User: The target is an antibiotic biosynthesis monooxygenase from Propionibacteriales, and the binder is a nanobody.

Target sequence: MLVISRFRYDEDLADRAQAELESCVSHLSLCTGYLRGTIARALDDQTLWVLTTSWEHVGAYRRAMSSYQIKMHVVPLLSYAIDEPSAYEVIFGEGATVPNEVKARGDDS

Starting nanobody: QVQLVESGGGSVQPGESLRLSCQASGRISSIDAWAWYRQAPGKQRELVARINFGDSTEYGDSAWGRFTISRDNTRNTVYLQMTSLNVEDTAVYYCNGFLIDLETDGRPHHYWGRGTQVTVSS

The predicted pose of the binder on its target:
């Protein structure tokens, strides 16, 4: 599962943007089922930041979002994210469901 | 659906106080963060105050020191106590509720009220 959140910070707030987003990743990285996270900034728009996280499955993400530490330290920042879809099923690439090449029909999701 | 309804707006003179309320209703069980925004004619909507999970607060520059946000989770209600009002505080005040919907897919949602008018004039 892939989660993508985008944020607007004024150009003179770049240090604050990095500190706040890194703090969010730090808290999220302690959650069971967290796989990885990346903070990036648009090459042609210094006000646009992205936080990308990946999770073993949607259940892991839901469990993280209900926890006290995430509600205290992460959810406040997520309320400032651009209002758009953020949760994605991985269809192809890293974290996608393995093709069923061995006659096993069960899904792990 | 979640509905937010503001109340407590009105006309006052400079130096007076008002208390705004906003109550959530519908199938929502709780709001993770509440905020008040305002928009004066010809201006962009700006943050007035926010209260997060655990009651940490944030204030916009124009509100700092004069306004206080608080909430009552048992009533799904947020309040804005405004003191020392001046003419620059004249605006429509909007309630905002933010939650991550754990009952469906864990998606973030923002809900907005229709707004309440605050007018400060002598």
């Amino acid at each position: 599962m892939l989660v993508i959140s985008r944020f607007r910070y004024d150009e003179d707030l770049a240090d604050r943007a990095q500190a706040e987003l890194e703090s969010c990743v730090s808290h999220l990285s302690l959650c069971t089922g967290y796989l990885r996270g990346t903070i990036a900034r648009a090459l042609d728009d210094q006000t646009l930041w992205v936080l990308t996280t990946s999770w073993e499955h949607v259940g892991a993400y839901r469990r993280a979002m209900s926890s006290y530490q995430i509600k205290m330290h992460v959810v406040p920042l997520l309320s400032y994210a651009i209002d758009e879809p953020s949760a994605y099923e991985v269809i192809f690439g890293e974290g996608a469901t393995v093709p069923n090449e061995v006659k096993a029909r069960g899904d792990d999701s | 659906q979640v509905q937010l309804v503001e109340s407590g707006g009105g006309s006052v003179q400079p130096g007076e106080s008002l208390r705004l309320s906003c109550q959530a209703s519908g199938r929502i069980s709780s709001i993770d963060a509440w905020a008040w925004y305002r928009q004066a004619p010809g201006k962009q909507r700006e943050l007035v105050a926010r209260i997060n999970f655990g009651d940490s607060t944030e204030y916009g520059d124009s509100a700092w020191g004069r306004f206080t946000i608080s909430r009552d989770n048992t009533r799904n209600t947020v309040y804005l106590q405004m003191t020392s009002l001046n003419v620059e505080d004249t605006a429509v005040y909007y309630c905002n509720g933010f939650l991550i919907d754990l009952e469906t897919d864990g998606r973030p949602h923002h809900y907005w009220g229709r707004g309440t008018q605050v007018t400060v004039s002598s």

What is the site like?

Expert: It is mostly helical, with exposed hydrophobic side chains such as M65, V75 and L78 alongside the positively charged R62 and K71. All structures and outcomes here are predicted, and none is measured. Numbering is sequential along each chain and follows no antibody scheme.

User: The first round makes the nanobody substitutions D32→M and F98→H. D32, in CDR1, forms a salt bridge with target K71 and touches V75. F98, in CDR3, rests on target V75, L78 and S79. Does the pair help or harm binding?

Expert: It harms predicted binding badly, and no reliable pose emerges. Losing a charge pair and making a hydrophobic contact more polar could each be responsible. The starting design remains the baseline, the best so far.

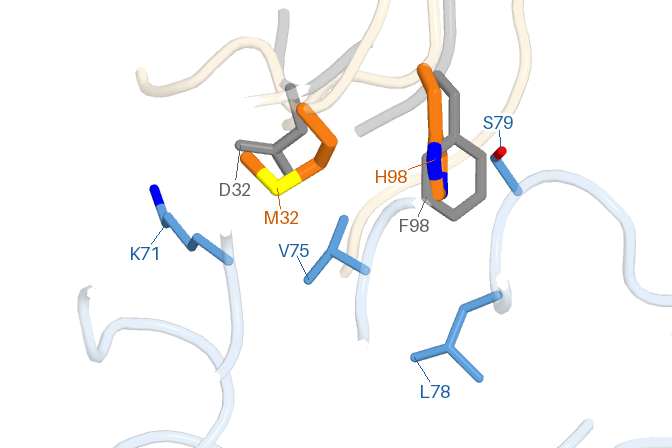
D32→M and F98→H overlaid on the earlier pose near target K71, V75, L78 and S79, with old side chains gray, new ones orange and target residues blue. These views use one predicted model apiece and draw its polar contacts as dashes; the text goes by what most predictions agree on, which may be fewer bonds.

User: In CDR3, T104 hydrogen-bonds through its backbone to target R62. How does T104→R compare with the baseline?

Expert: It is predicted to bind about equally, so the baseline stays. The arginine finds no lasting partner, and binder L102 loses touch with target M65. T104's bond therefore seems dispensable.

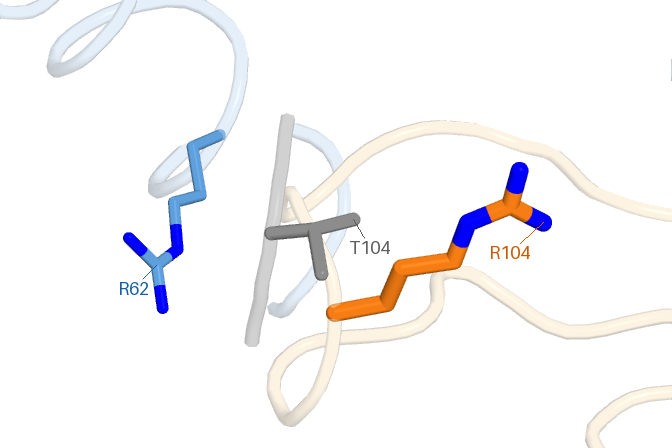
T104→R beside target R62.

User: E58, in CDR2, hydrogen-bonds to target Y80, while L102, in CDR3, lies against R62, M65 and S66. Do E58→L and L102→I make the binder stickier?

Expert: No, less sticky in the model. L58 touches target Y80 without the hydrogen bond, I102 misses R62, and binder D32 slips off V75. Either the lost polar group or the altered branching might account for it.

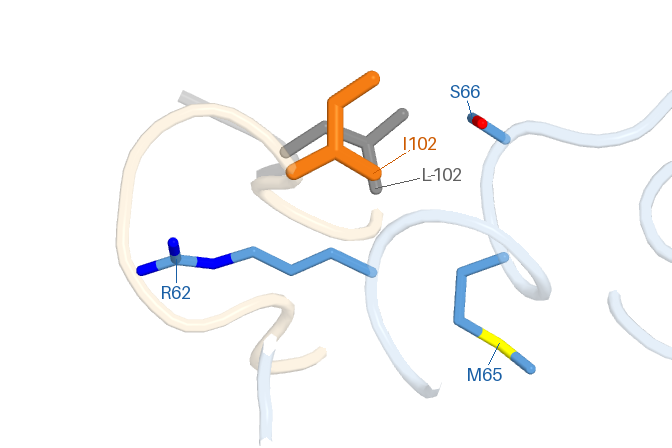
L102→I with target R62, M65 and S66.

User: I'm considering ordering N52→T with F53→D, both in CDR2. N52 touches target P76, and F53 sits against Y68, K71 and M72. Better or worse?

Expert: Far worse by prediction, with no dependable pose. Trading an aromatic ring for a small charged group plausibly spoils the packing, though the threonine may contribute too.

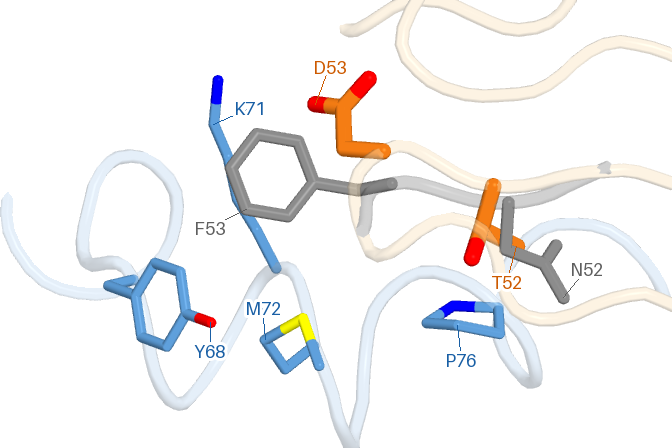
N52→T and F53→D overlaid on the earlier pose, with target Y68, K71, M72 and P76.

User: F98→W and T104→W replace the ring on target V75, L78 and S79 and the residue whose backbone bonds to R62. Do they help or harm?

Expert: They harm computed binding, and the pose is uncertain. Tryptophan may be too bulky at 98, but this pair cannot establish that.

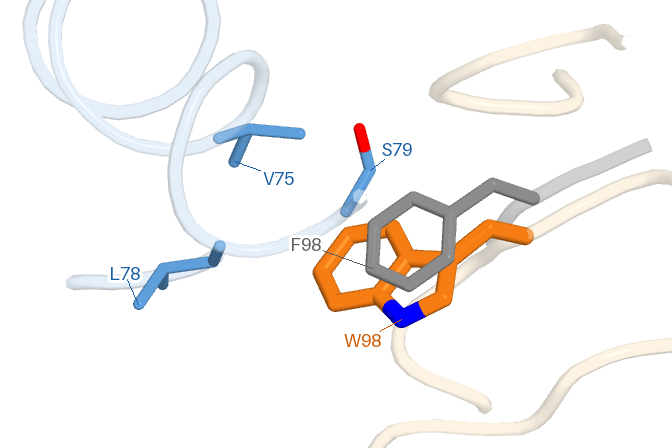
F98→W with target V75, L78 and S79.

User: G54, in CDR2, only grazes target M72. How does G54→L compare when joined by F98→Q, at the contact with V75, L78 and S79?

Expert: It is expected to bind far more weakly than the baseline, and no convincing pose appears. Glutamine probably suits that hydrophobic patch poorly, while replacing glycine could also strain CDR2.

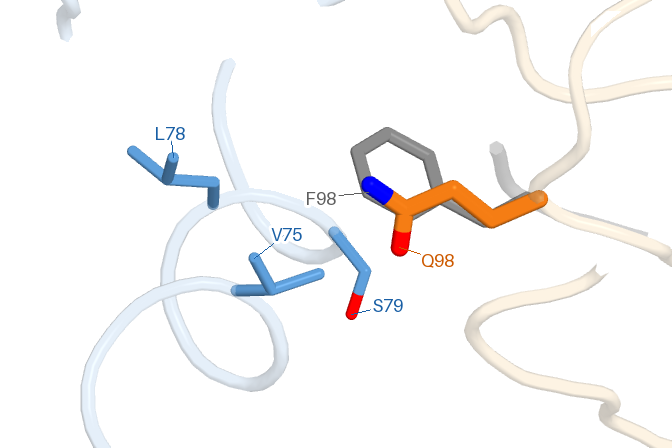
F98→Q overlaid on the earlier pose, with target V75, L78 and S79.

User: R107, in CDR3, has no consistent contact with the target. Does R107→N make the binder stickier?

Expert: Yes, it is predicted to be stickier, and it becomes the baseline. N107 rests on target P85 and hydrogen-bonds to the backbone of S86 and A87. The backbones of binder L102 and G106 gain bonds to target R62 and Y61 respectively, and binder P108 meets S86. A short amide that both donates and accepts hydrogen bonds seems to fit this target loop and settle the neighboring CDR3 residues.

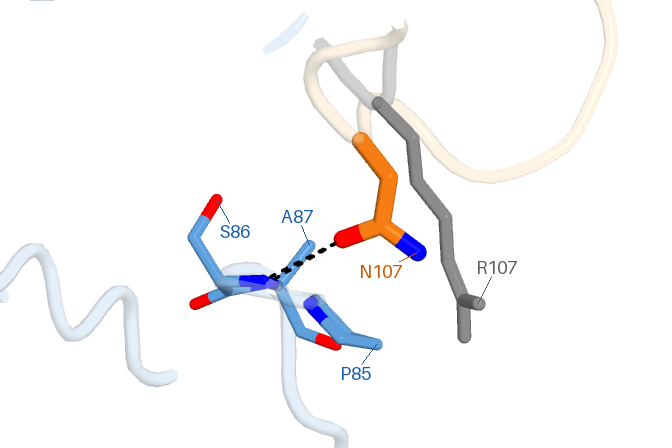
R107→N with target P85, S86 and A87.

User: A33, in CDR1, also lacks a steady partner. Would an A33→I variant bind better or worse?

Expert: Better; predicted binding improves, and I33 joins the baseline. It lies against target V75 and P76, and binder D32 adds packing against K71. The larger hydrophobic side chain probably fills space that alanine leaves empty.

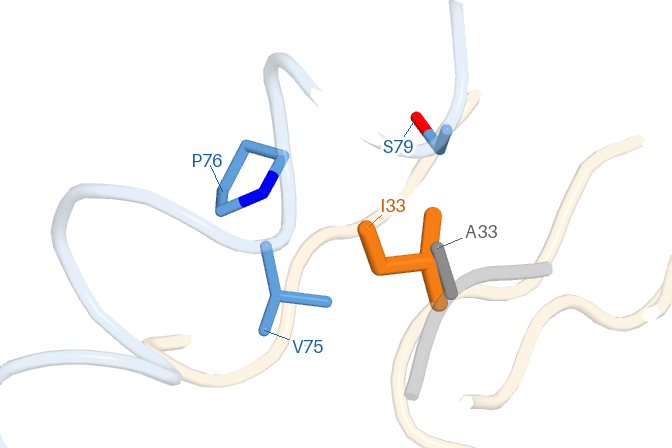
A33→I with target V75, P76 and S79.

User: N107→R restores arginine where asparagine contacts target P85, S86 and A87. Does it help or harm?

Expert: It harms modelled binding, so N107 stays. Arginine touches P85 but makes neither backbone bond, while binder G106 loses target Y61 and binder P108 loses S86. Those neighboring contacts appear to depend on the asparagine.

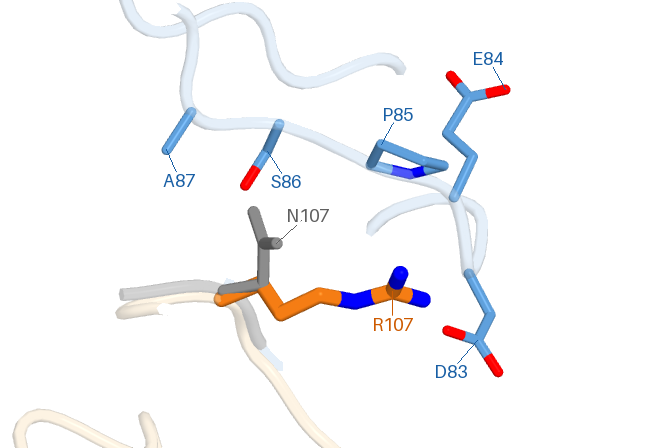
N107→R along target residues D83 to A87.

User: F53 contacts target Y68, K71 and M72, and F98 contacts V75, L78 and S79. How does F53→L with F98→Y compare with the baseline?

Expert: Predicted binding is far weaker. L53 no longer reaches target Y68, Y98 loses L78, and binder I33 comes off V75, among other shifts. Even conservative substitutions seem to upset the fit here, though their separate effects are unknown.

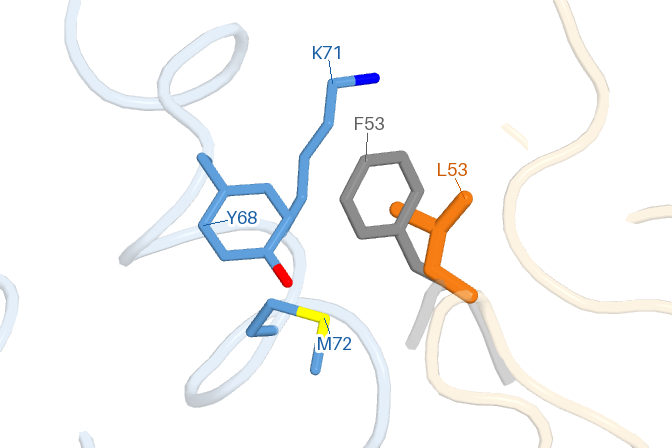
F53→L with target Y68, K71 and M72.

User: N52 touches target P76, and the backbone of G106, in CDR3, bonds to target Y61. Do N52→Y and G106→L make the binder stickier?

Expert: Yes, stickier by prediction, and both enter the baseline. Y52 keeps target P76 and adds a hydrogen bond to Y80, while L106 lies against Y61 and R62. Some contacts go: binder I33 with P76, R50 with S79, and L102's packing on R62. The larger side chains presumably more than compensate, but neither can take the credit alone.

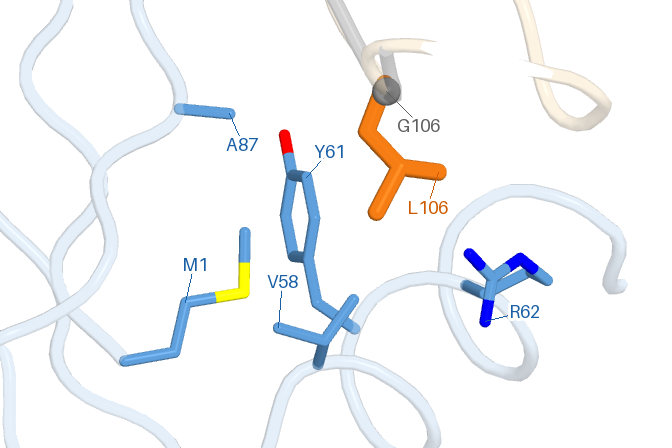
G106→L with target M1, V58, Y61, R62 and A87.

User: On this baseline, N107 still contacts target P85, S86 and A87. Would N107→R be a better or worse variant to order?

Expert: Worse; computed binding drops. R107 forms a salt bridge with target D83, bonds to the backbone of E84 and touches E84 and P85. However, the bonds to S86 and A87 vanish, as does binder Y52's bond to Y80. A new charge pair apparently does not make up for them.

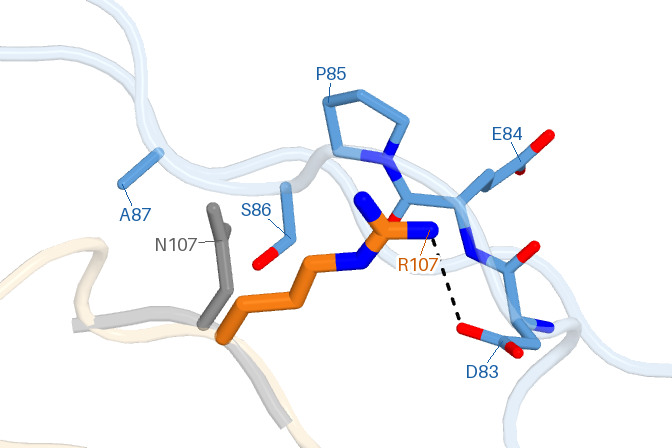
N107→R with target D83, E84, P85, S86 and A87.

User: L106 leans on target Y61 and R62. Tell me plainly whether L106→R helps or harms.

Expert: It harms predicted binding. R106 moves to target P85, and binder N107 loses its bonds to S86 and A87, although binder H109 and H110 gain contacts with D83. Repulsion from target R62 may be displacing the loop.

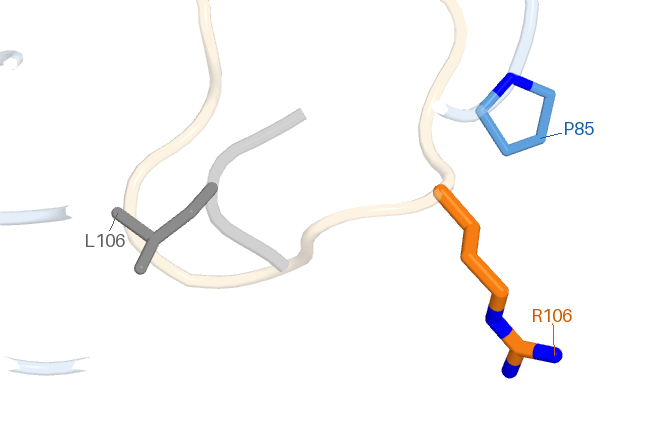
L106→R near target P85, with the old binder overlaid on the new pose.

User: R50, in CDR2, lies against target Y80 and hydrogen-bonds to it. How does R50→L compare?

Expert: It is expected to bind much as the baseline does, and R50 stays. Leucine only brushes Y80, so the arginine's contact seems to matter little, perhaps because binder Y52 also engages that tyrosine.

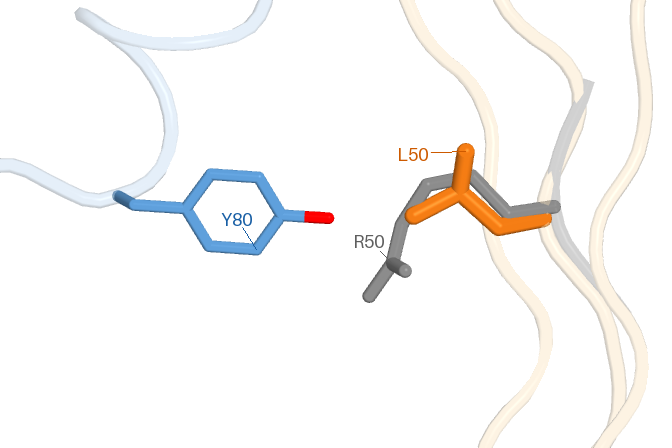
R50→L beside target Y80.

User: F53 sits against target Y68, K71 and M72. L102 touches M65 and S66, with a backbone bond to R62. Do F53→H and L102→Y make the binder stickier?

Expert: No, the prediction is less sticky. Y102 keeps those contacts and adds packing on target R62, and binder I100 gains L78, but H53 loses M72. The more polar ring at 53 may be the cost, although the tyrosine cannot be ruled out.

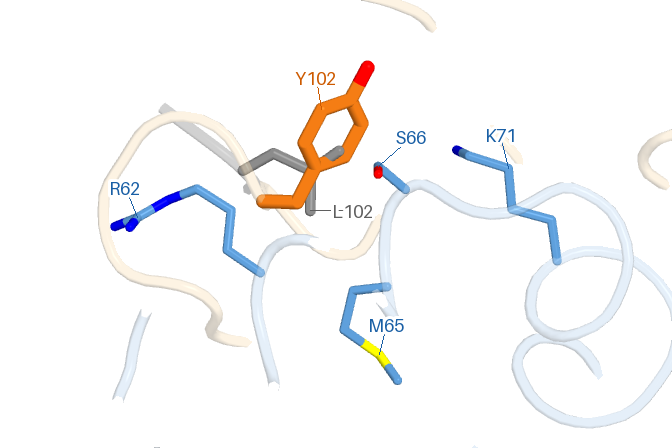
L102→Y with target R62, M65, S66 and K71.

User: F98→D alone replaces the ring on target V75, L78 and S79. If I order it, should I expect better or worse binding?

Expert: Far worse; predicted binding falls sharply, with no trustworthy pose. Aspartate probably leaves the hydrophobic patch uncovered and puts a charge where burial is costly.

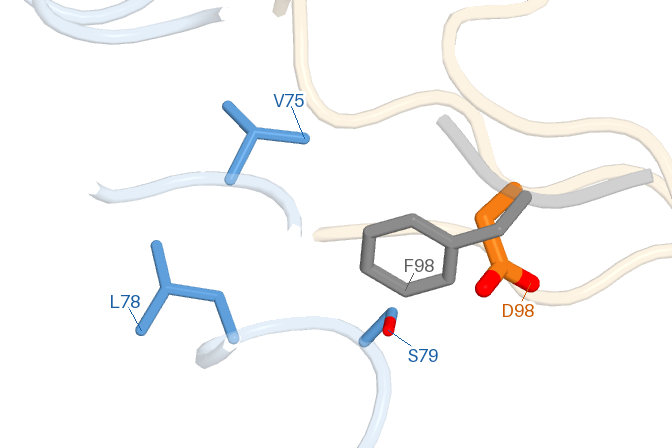
F98→D with target V75, L78 and S79.

User: Which design is best overall?

Expert: The one carrying A33→I, N52→Y, G106→L and R107→N. It is predicted to bind far better than the start, and its interface is modelled with confidence.

Final nanobody: QVQLVESGGGSVQPGESLRLSCQASGRISSIDIWAWYRQAPGKQRELVARIYFGDSTEYGDSAWGRFTISRDNTRNTVYLQMTSLNVEDTAVYYCNGFLIDLETDLNPHHYWGRGTQVTVSS

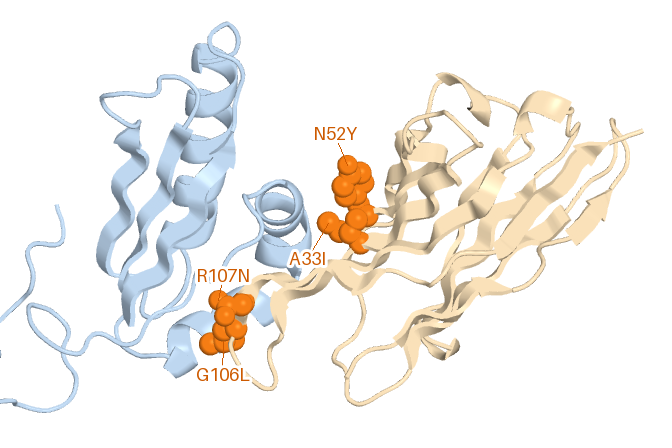
The final complex, with the target pale blue, the binder pale orange and side chains that differ from the start as orange spheres.

User: What does this target want from a binder?

Expert: The predictions favor well-fitted hydrophobic side chains against its helices: binder F98 on target V75, L78 and S79, I33 on V75, and F53 on Y68, K71 and M72. Single substitutions support F98 and I33, whereas the evidence for F53 comes only from pairs. They also favor asparagine at binder position 107, bonding to the backbone of target S86 and A87, and the combination of Y52 by target P76 and Y80 with L106 by Y61 and R62.

The best design also retains binder D32's salt bridge to target K71, I100 and L102 on M65, and H110 on S79, though no round isolates their value. Binder positions 50 and 104 each tolerate the one substitution tried there alone.

The predictions argue against aspartate at 98 and arginine at 106 or 107, and every variant that replaces F53 or F98 fares worse. They favor adding contacts while leaving those two rings and N107's bonds undisturbed.